# Tuning a minibinder against NusA

The starting design was an 88-residue helical minibinder aimed at the probable transcription termination protein NusA.

Target sequence: MKIRLDTEALKKINLFQTITGSDILDMIDTDDQIFFVVTEGDYGLAVGKDGVKIKKAEKIFKKRIKIIEASKDLETFIKNMIPEVKEIIVKDKKIRIKIDIKDRPRVIGKSGKNIKVMKQLLERMFEINDIKIL

Starting binder: MENLSPKEARREIRKLLRKYRKMPYFRLLVRAYRELKKKVNPTKLFAIIVEEYRPKDPKKRKEFRIAFRALQELVLLDLMLEEAEAAE

The binder met its target mainly through two helices. Helix 3 set Phe46 against the target's Leu5, Leu10 and Leu25. Helix 4 ran from the target's acidic Asp23, past Gln17, to Thr7.

Each candidate added mutations to the template, the best design so far, and was compared with it. Every structure here, like every gain, loss or tie, is a computational estimate rather than a measurement.

## The face of helix 4

T43I+Q72H+L76E ranked far worse, with no dependable pose. The binder's Thr43 had rested on the target's Arg4 and Arg124, Gln72 had hydrogen-bonded to its Gln17 and Ile24 backbone, and Leu76 had covered its Thr7, Leu10 and Lys11. A charge beside that leucine may have been costly, though any of the three mutations could be responsible.

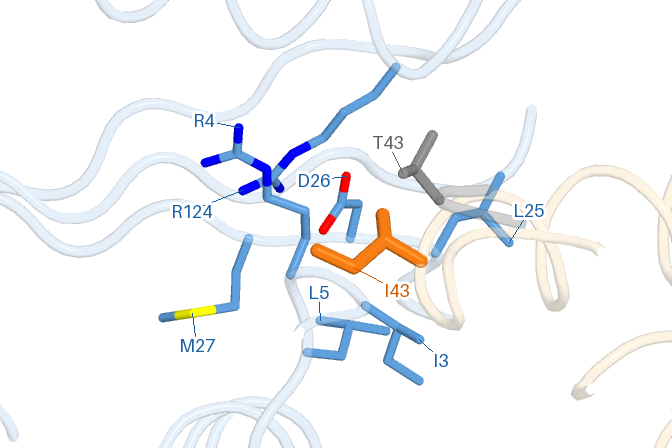
T43I, laid onto the earlier pose near target Arg4 and Arg124, with the old side chain gray, the new one orange and the target blue. Dashes in these pictures mark polar contacts in a single prediction; some don't hold up in repeat predictions, and the text doesn't count them.

R69Y+L76F was much less likely to bind, by the model, and could not be placed reliably. The binder's Arg69 had paired with the target's Asp23 and hydrogen-bonded to its Gly21 and Ser22 backbone. One or both new rings may have fitted poorly.

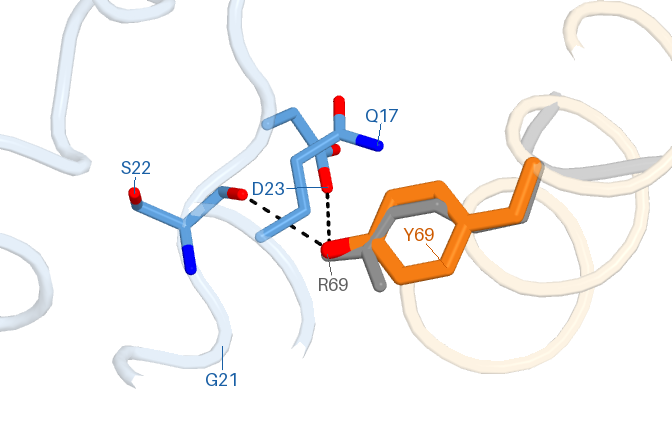
R69Y beside target Gln17, Gly21, Ser22 and Asp23.

E2Y+Q72F also ranked far worse. Binder position 2 had no stable contact either way. Phe72 lay against the target's Leu10, Ile13 and Gln17, but a phenyl ring cannot make glutamine's hydrogen bonds, and the added packing apparently did not compensate.

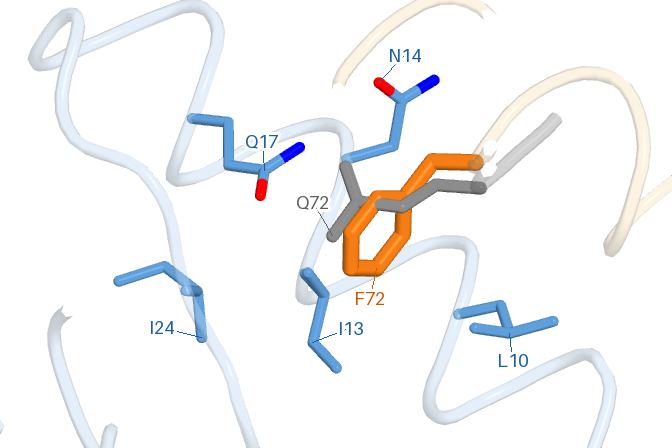
Q72F among target Leu10, Ile13, Gln17 and Ile24.

## Helix 3 and its neighbours

Y25F+K44L+A47K ranked better and became the template. The binder's Ala47 had only grazed the target, whereas Lys47 reached Met125 and Phe126 and hydrogen-bonded to the Met125 backbone. Binder position 44 shifted from the target's Met125 to Glu127, Thr43 gained a hydrogen bond to its Asp26, and position 25 stayed off the interface. Lysine's reach plausibly helped, but it was never tested alone.

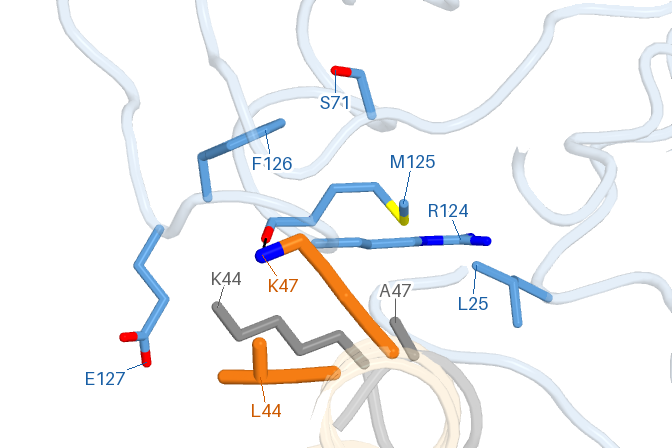
A47K and K44L beside target Met125, Phe126 and Glu127.

With E51D+V75A, the ranking fell sharply. The binder's Asp51 still touched the target's Lys72, adding a backbone hydrogen bond, while Ala75 skimmed its Leu10 as valine had. These contacts do not explain the drop.

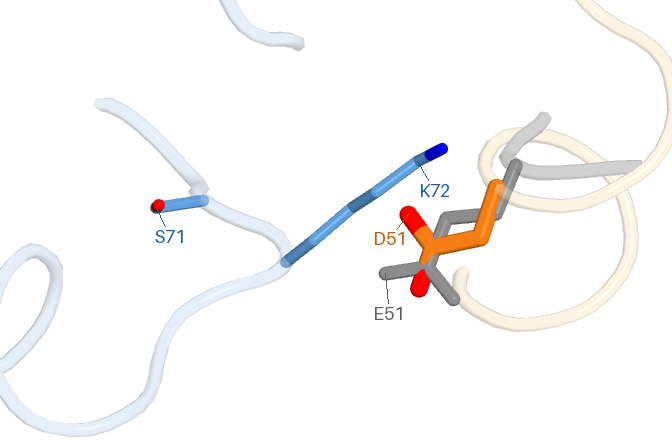
E51D near target Ser71 and Lys72.

The model judged F46W+M80F far less likely to bind. The binder's Trp46 kept the target's Leu25 but lost Leu5 and Leu10, and Phe80 hardly met Thr7, where methionine had rested. Both side chains grew yet made less contact, suggesting a poor match in shape.

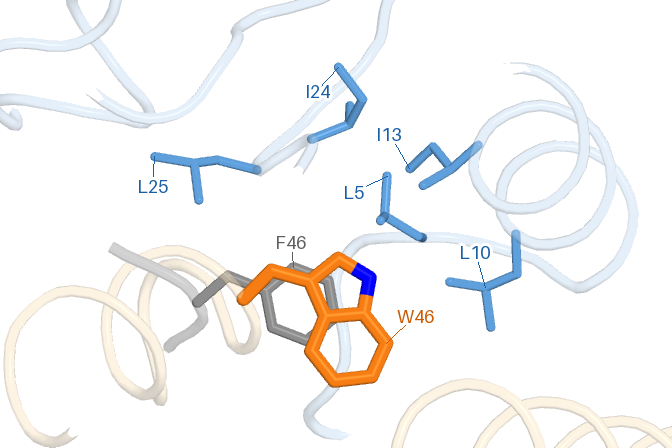
F46W among target Leu5, Leu10 and Leu25.

R54N+Q72V ranked worse. The binder's Arg54 had hydrogen-bonded to the target's Glu40 backbone, while the shorter asparagine only brushed Thr39. Val72 gave up both of glutamine's hydrogen bonds for glancing contacts. Losing polar links at two sites probably hurt.

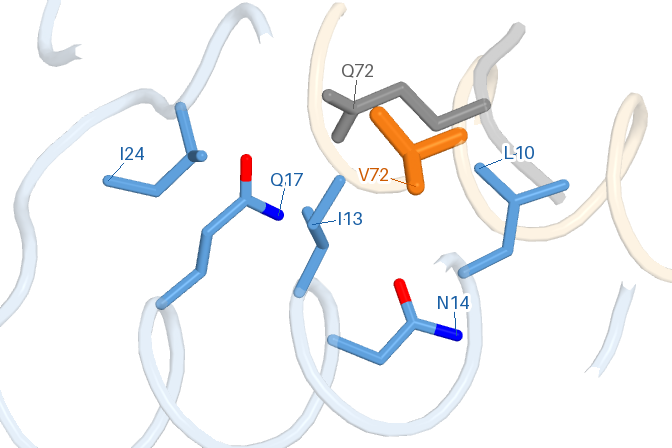
Q72V near target Leu10, Asn14, Gln17 and Ile24.

P42Y+L44K was less likely to bind, by the model. The binder's Pro42 had sat against the target's Arg4 and Leu5, which tyrosine scarcely touched. Lys44 formed a salt bridge with the target's Glu127, but neighbouring binder residues lost some packing against Met125 and Phe126.

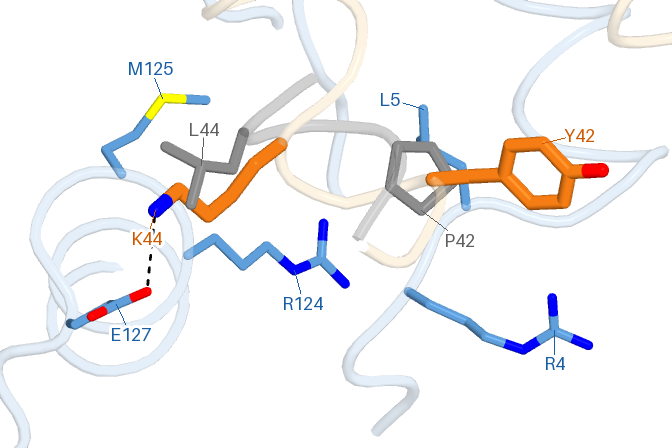
L44K and P42Y near target Glu127, Arg4 and Leu5.

E51K+L79F ranked far worse. The binder's Phe79 added the target's Leu10 to an existing Asp6 contact, but Lys51 lost touch with the target's Lys72, perhaps through charge repulsion. Helix 3 also shed contacts along the target's Met125 to Glu127 stretch.

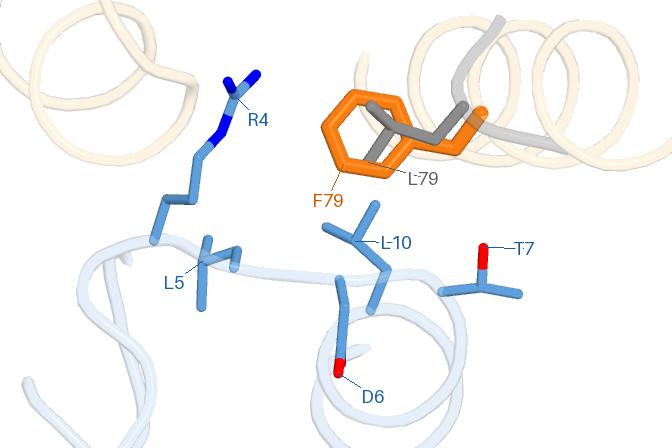
L79F beside target Asp6 and Leu10.

L44K+F46I ranked about level, and the template stayed. The binder's Lys44 again paired with the target's Glu127, while Ile46 touched only Leu25 of the three leucines. Binder Thr43 swapped the target's Asp26 for a hydrogen bond to its Leu5 backbone. Gains may have offset losses. The tie also hints that tyrosine was the greater problem in P42Y+L44K.

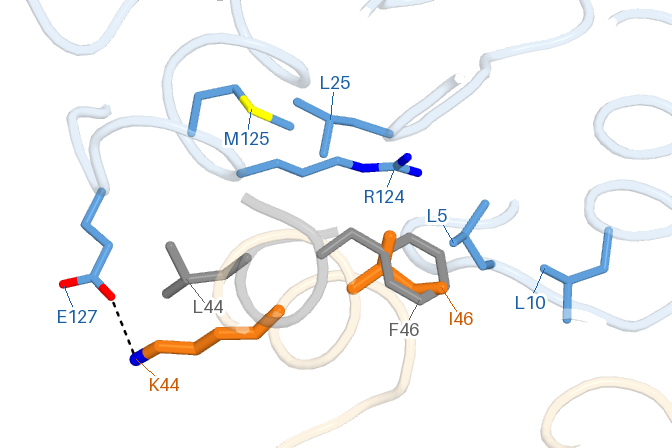
F46I and L44K near target Leu5, Leu10, Leu25 and Glu127.

## Along the target's first helix and the Asp23 loop

F46W+L76Y+E83Y came out far worse, without a trustworthy pose. It put large rings at two hydrophobic contact sites and replaced the binder's Glu83, which had hydrogen-bonded to the target's Thr7. Crowding is a plausible cause.

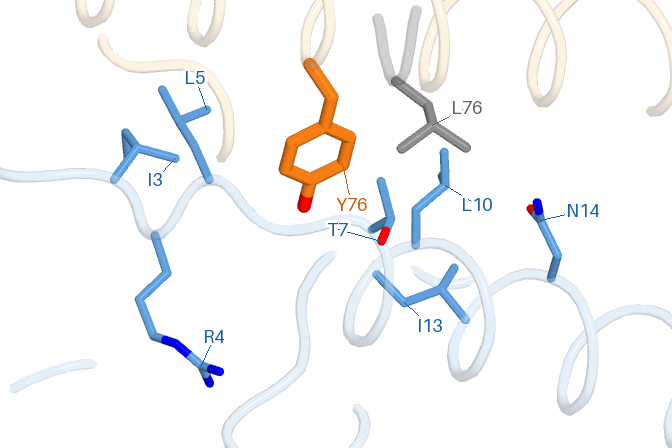
L76Y near target Thr7, Leu10 and Ile13.

L44I+F68N+Q72S ranked worse. The binder's Ile44 left the target's Glu127, and Asn68 barely reached Asp23, which phenylalanine had covered. Ser72 kept a hydrogen bond to the target's Gln17 and added a backbone one to Asn14, but lost Ile24. The shorter side chains on helix 4 may have loosened the fit.

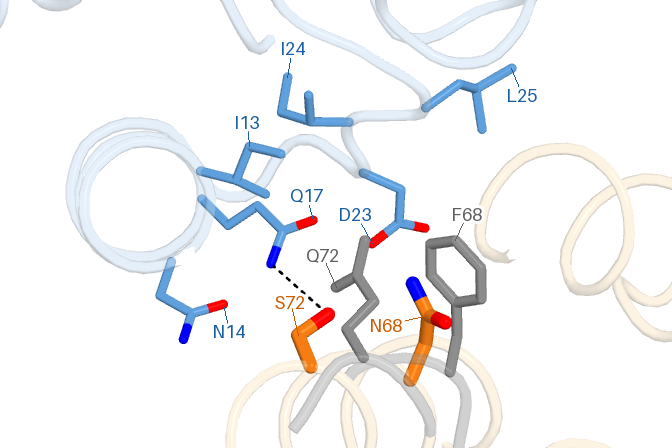
Q72S and F68N near target Asn14, Gln17, Asp23 and Ile24.

R61K+M80L was more likely to bind, by the model, and took over as the template. Binder position 61 stayed clear of the target, and Leu80 rested on the target's Thr7 as methionine had. Elsewhere, the binder's Arg54 gained a salt bridge to the target's Asp23. Leucine may suit this spot by being less flexible, but neither mutation can be credited alone.

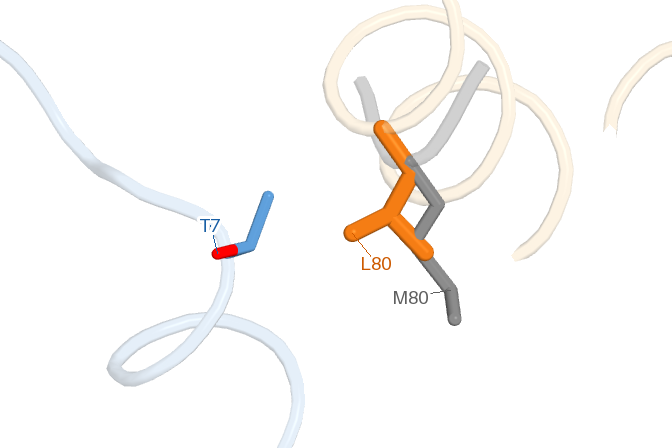
M80L beside target Thr7.

L44I+E51Q+F68Y ranked far worse. The binder's Tyr68 added a hydrogen bond to the target's Ile24 backbone, and Gln51 stayed on its Lys72, though without a charge. However, binder Ile44 lost steady contact, and Thr43 lost its links to the target's Asp26 and Met125. One new bond apparently could not offset a looser helix 3.

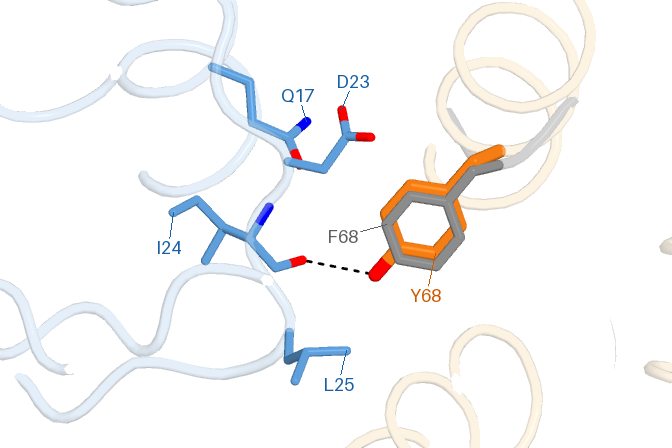
F68Y beside target Asp23 and Ile24.

A32K+R69K ranked better and became the next template. Binder position 32 stayed off the interface. Lys69 only grazed the target's Gln17, giving up arginine's bonds to Ser22 and Asp23, while the binder's Arg65 picked up a hydrogen bond to the target's Gly21 backbone. The contacts do not account well for the gain, but they suggest Arg69's bonds were dispensable.

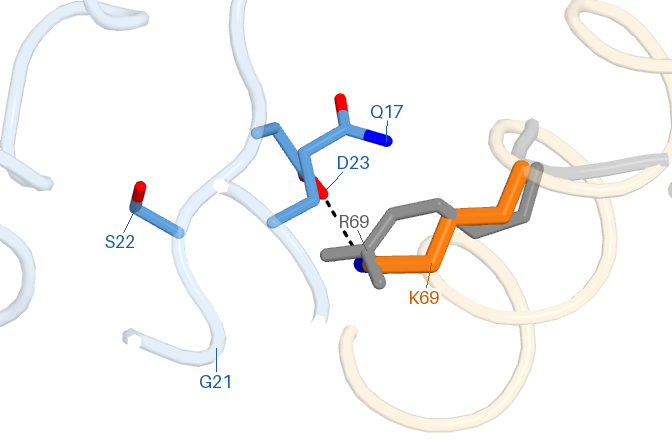
R69K near target Gln17, Gly21, Ser22 and Asp23.

## The target's three leucines

F46Y+V50I ranked far worse and yielded no reliable pose. The binder's Phe46 and Val50 had shared the target's Leu25, with Val50 also touching Thr39. An added hydroxyl and an extra carbon may have overfilled this nonpolar site.

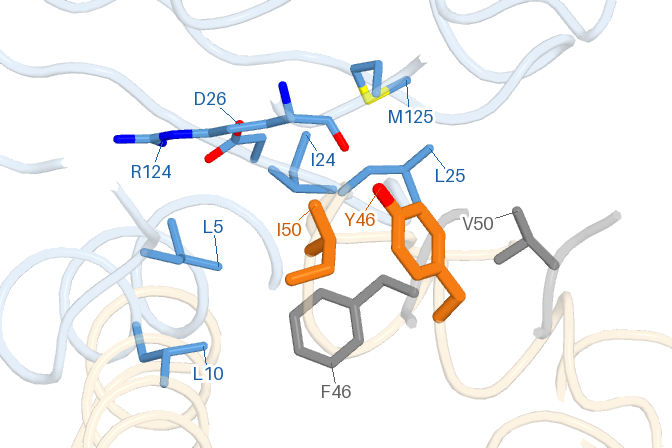
F46Y and V50I, laid onto the earlier pose near target Leu5, Leu10 and Leu25.

By the model, F46E+K69S was much less likely to bind, and its placement was uncertain. The binder's Lys69 had made little contact, so suspicion falls mainly on Glu46: a carboxylate among leucines would lose water without gaining a partner.

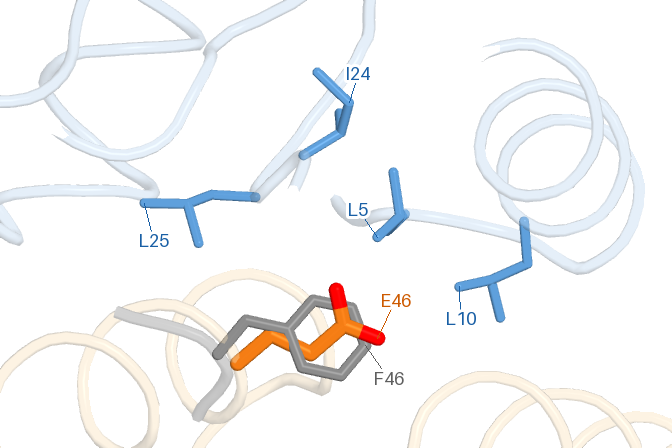
F46E, laid onto the earlier pose near target Leu5, Leu10 and Leu25.

M1H+F46W ranked far worse too. The binder's first residue lost a faint contact with the target's Glu8, while Trp46 kept its Leu5 and Leu25 but missed Leu10. All three Trp46 candidates fell steeply, which points to a poor fit for the larger ring.

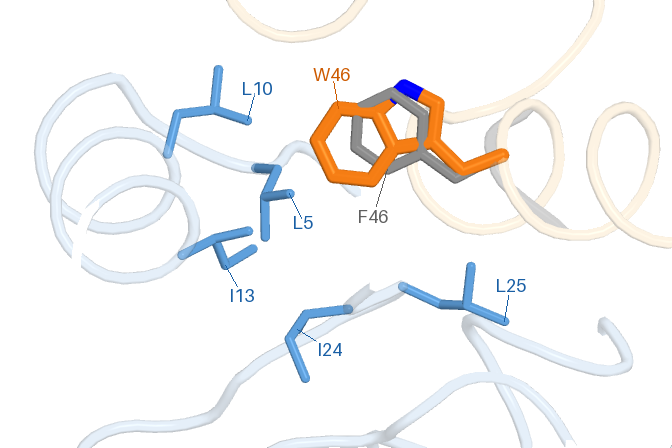
F46W beside target Leu5, Leu10 and Leu25.

## What this NusA surface wants

The best design carried Y25F+A32K+K44L+A47K+R61K+R69K+M80L. It ranked far better than the start, with a confidently predicted interface.

Final binder: MENLSPKEARREIRKLLRKYRKMPFFRLLVRKYRELKKKVNPTLLFKIIVEEYRPKDPKKKKEFRIAFKALQELVLLDLLLEEAEAAE

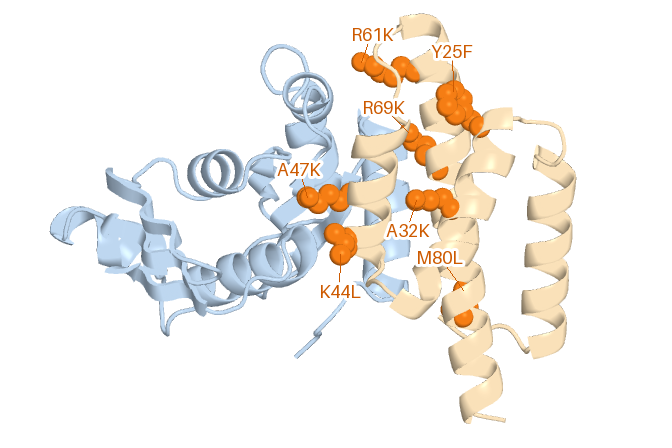
The final complex, with the target pale blue, the binder pale orange and the mutated side chains as orange spheres.

Mutations always came in groups, so single-position lessons are inferences. The predictions favor a closely fitted hydrophobic centre: binder Phe46 on the target's three leucines, Val50 on its Leu25, and leucines at 76 and 80 along its first helix. At the edge, they favor compact Pro42 and Thr43, with Leu44 and long-reaching Lys47 against the target's Met125 to Glu127 stretch.

Around that centre, they favor matched polar groups. Binder Gln72 bridges the target's Gln17 and Ile24 backbone, and Arg54 and Arg65 pair with its Asp23 and Asp42, with Phe68 packed alongside. Binder Glu51 faces the target's Lys72, and Glu83 hydrogen-bonds to its Thr7. Lysine suffices at binder position 69.

The predictions argue against bigger rings or acidic side chains at binder positions 46 and 76, although isoleucine at 46 was tolerated alongside Lys44. They also discourage replacing Gln72 or Glu51, since every candidate that did so ranked worse.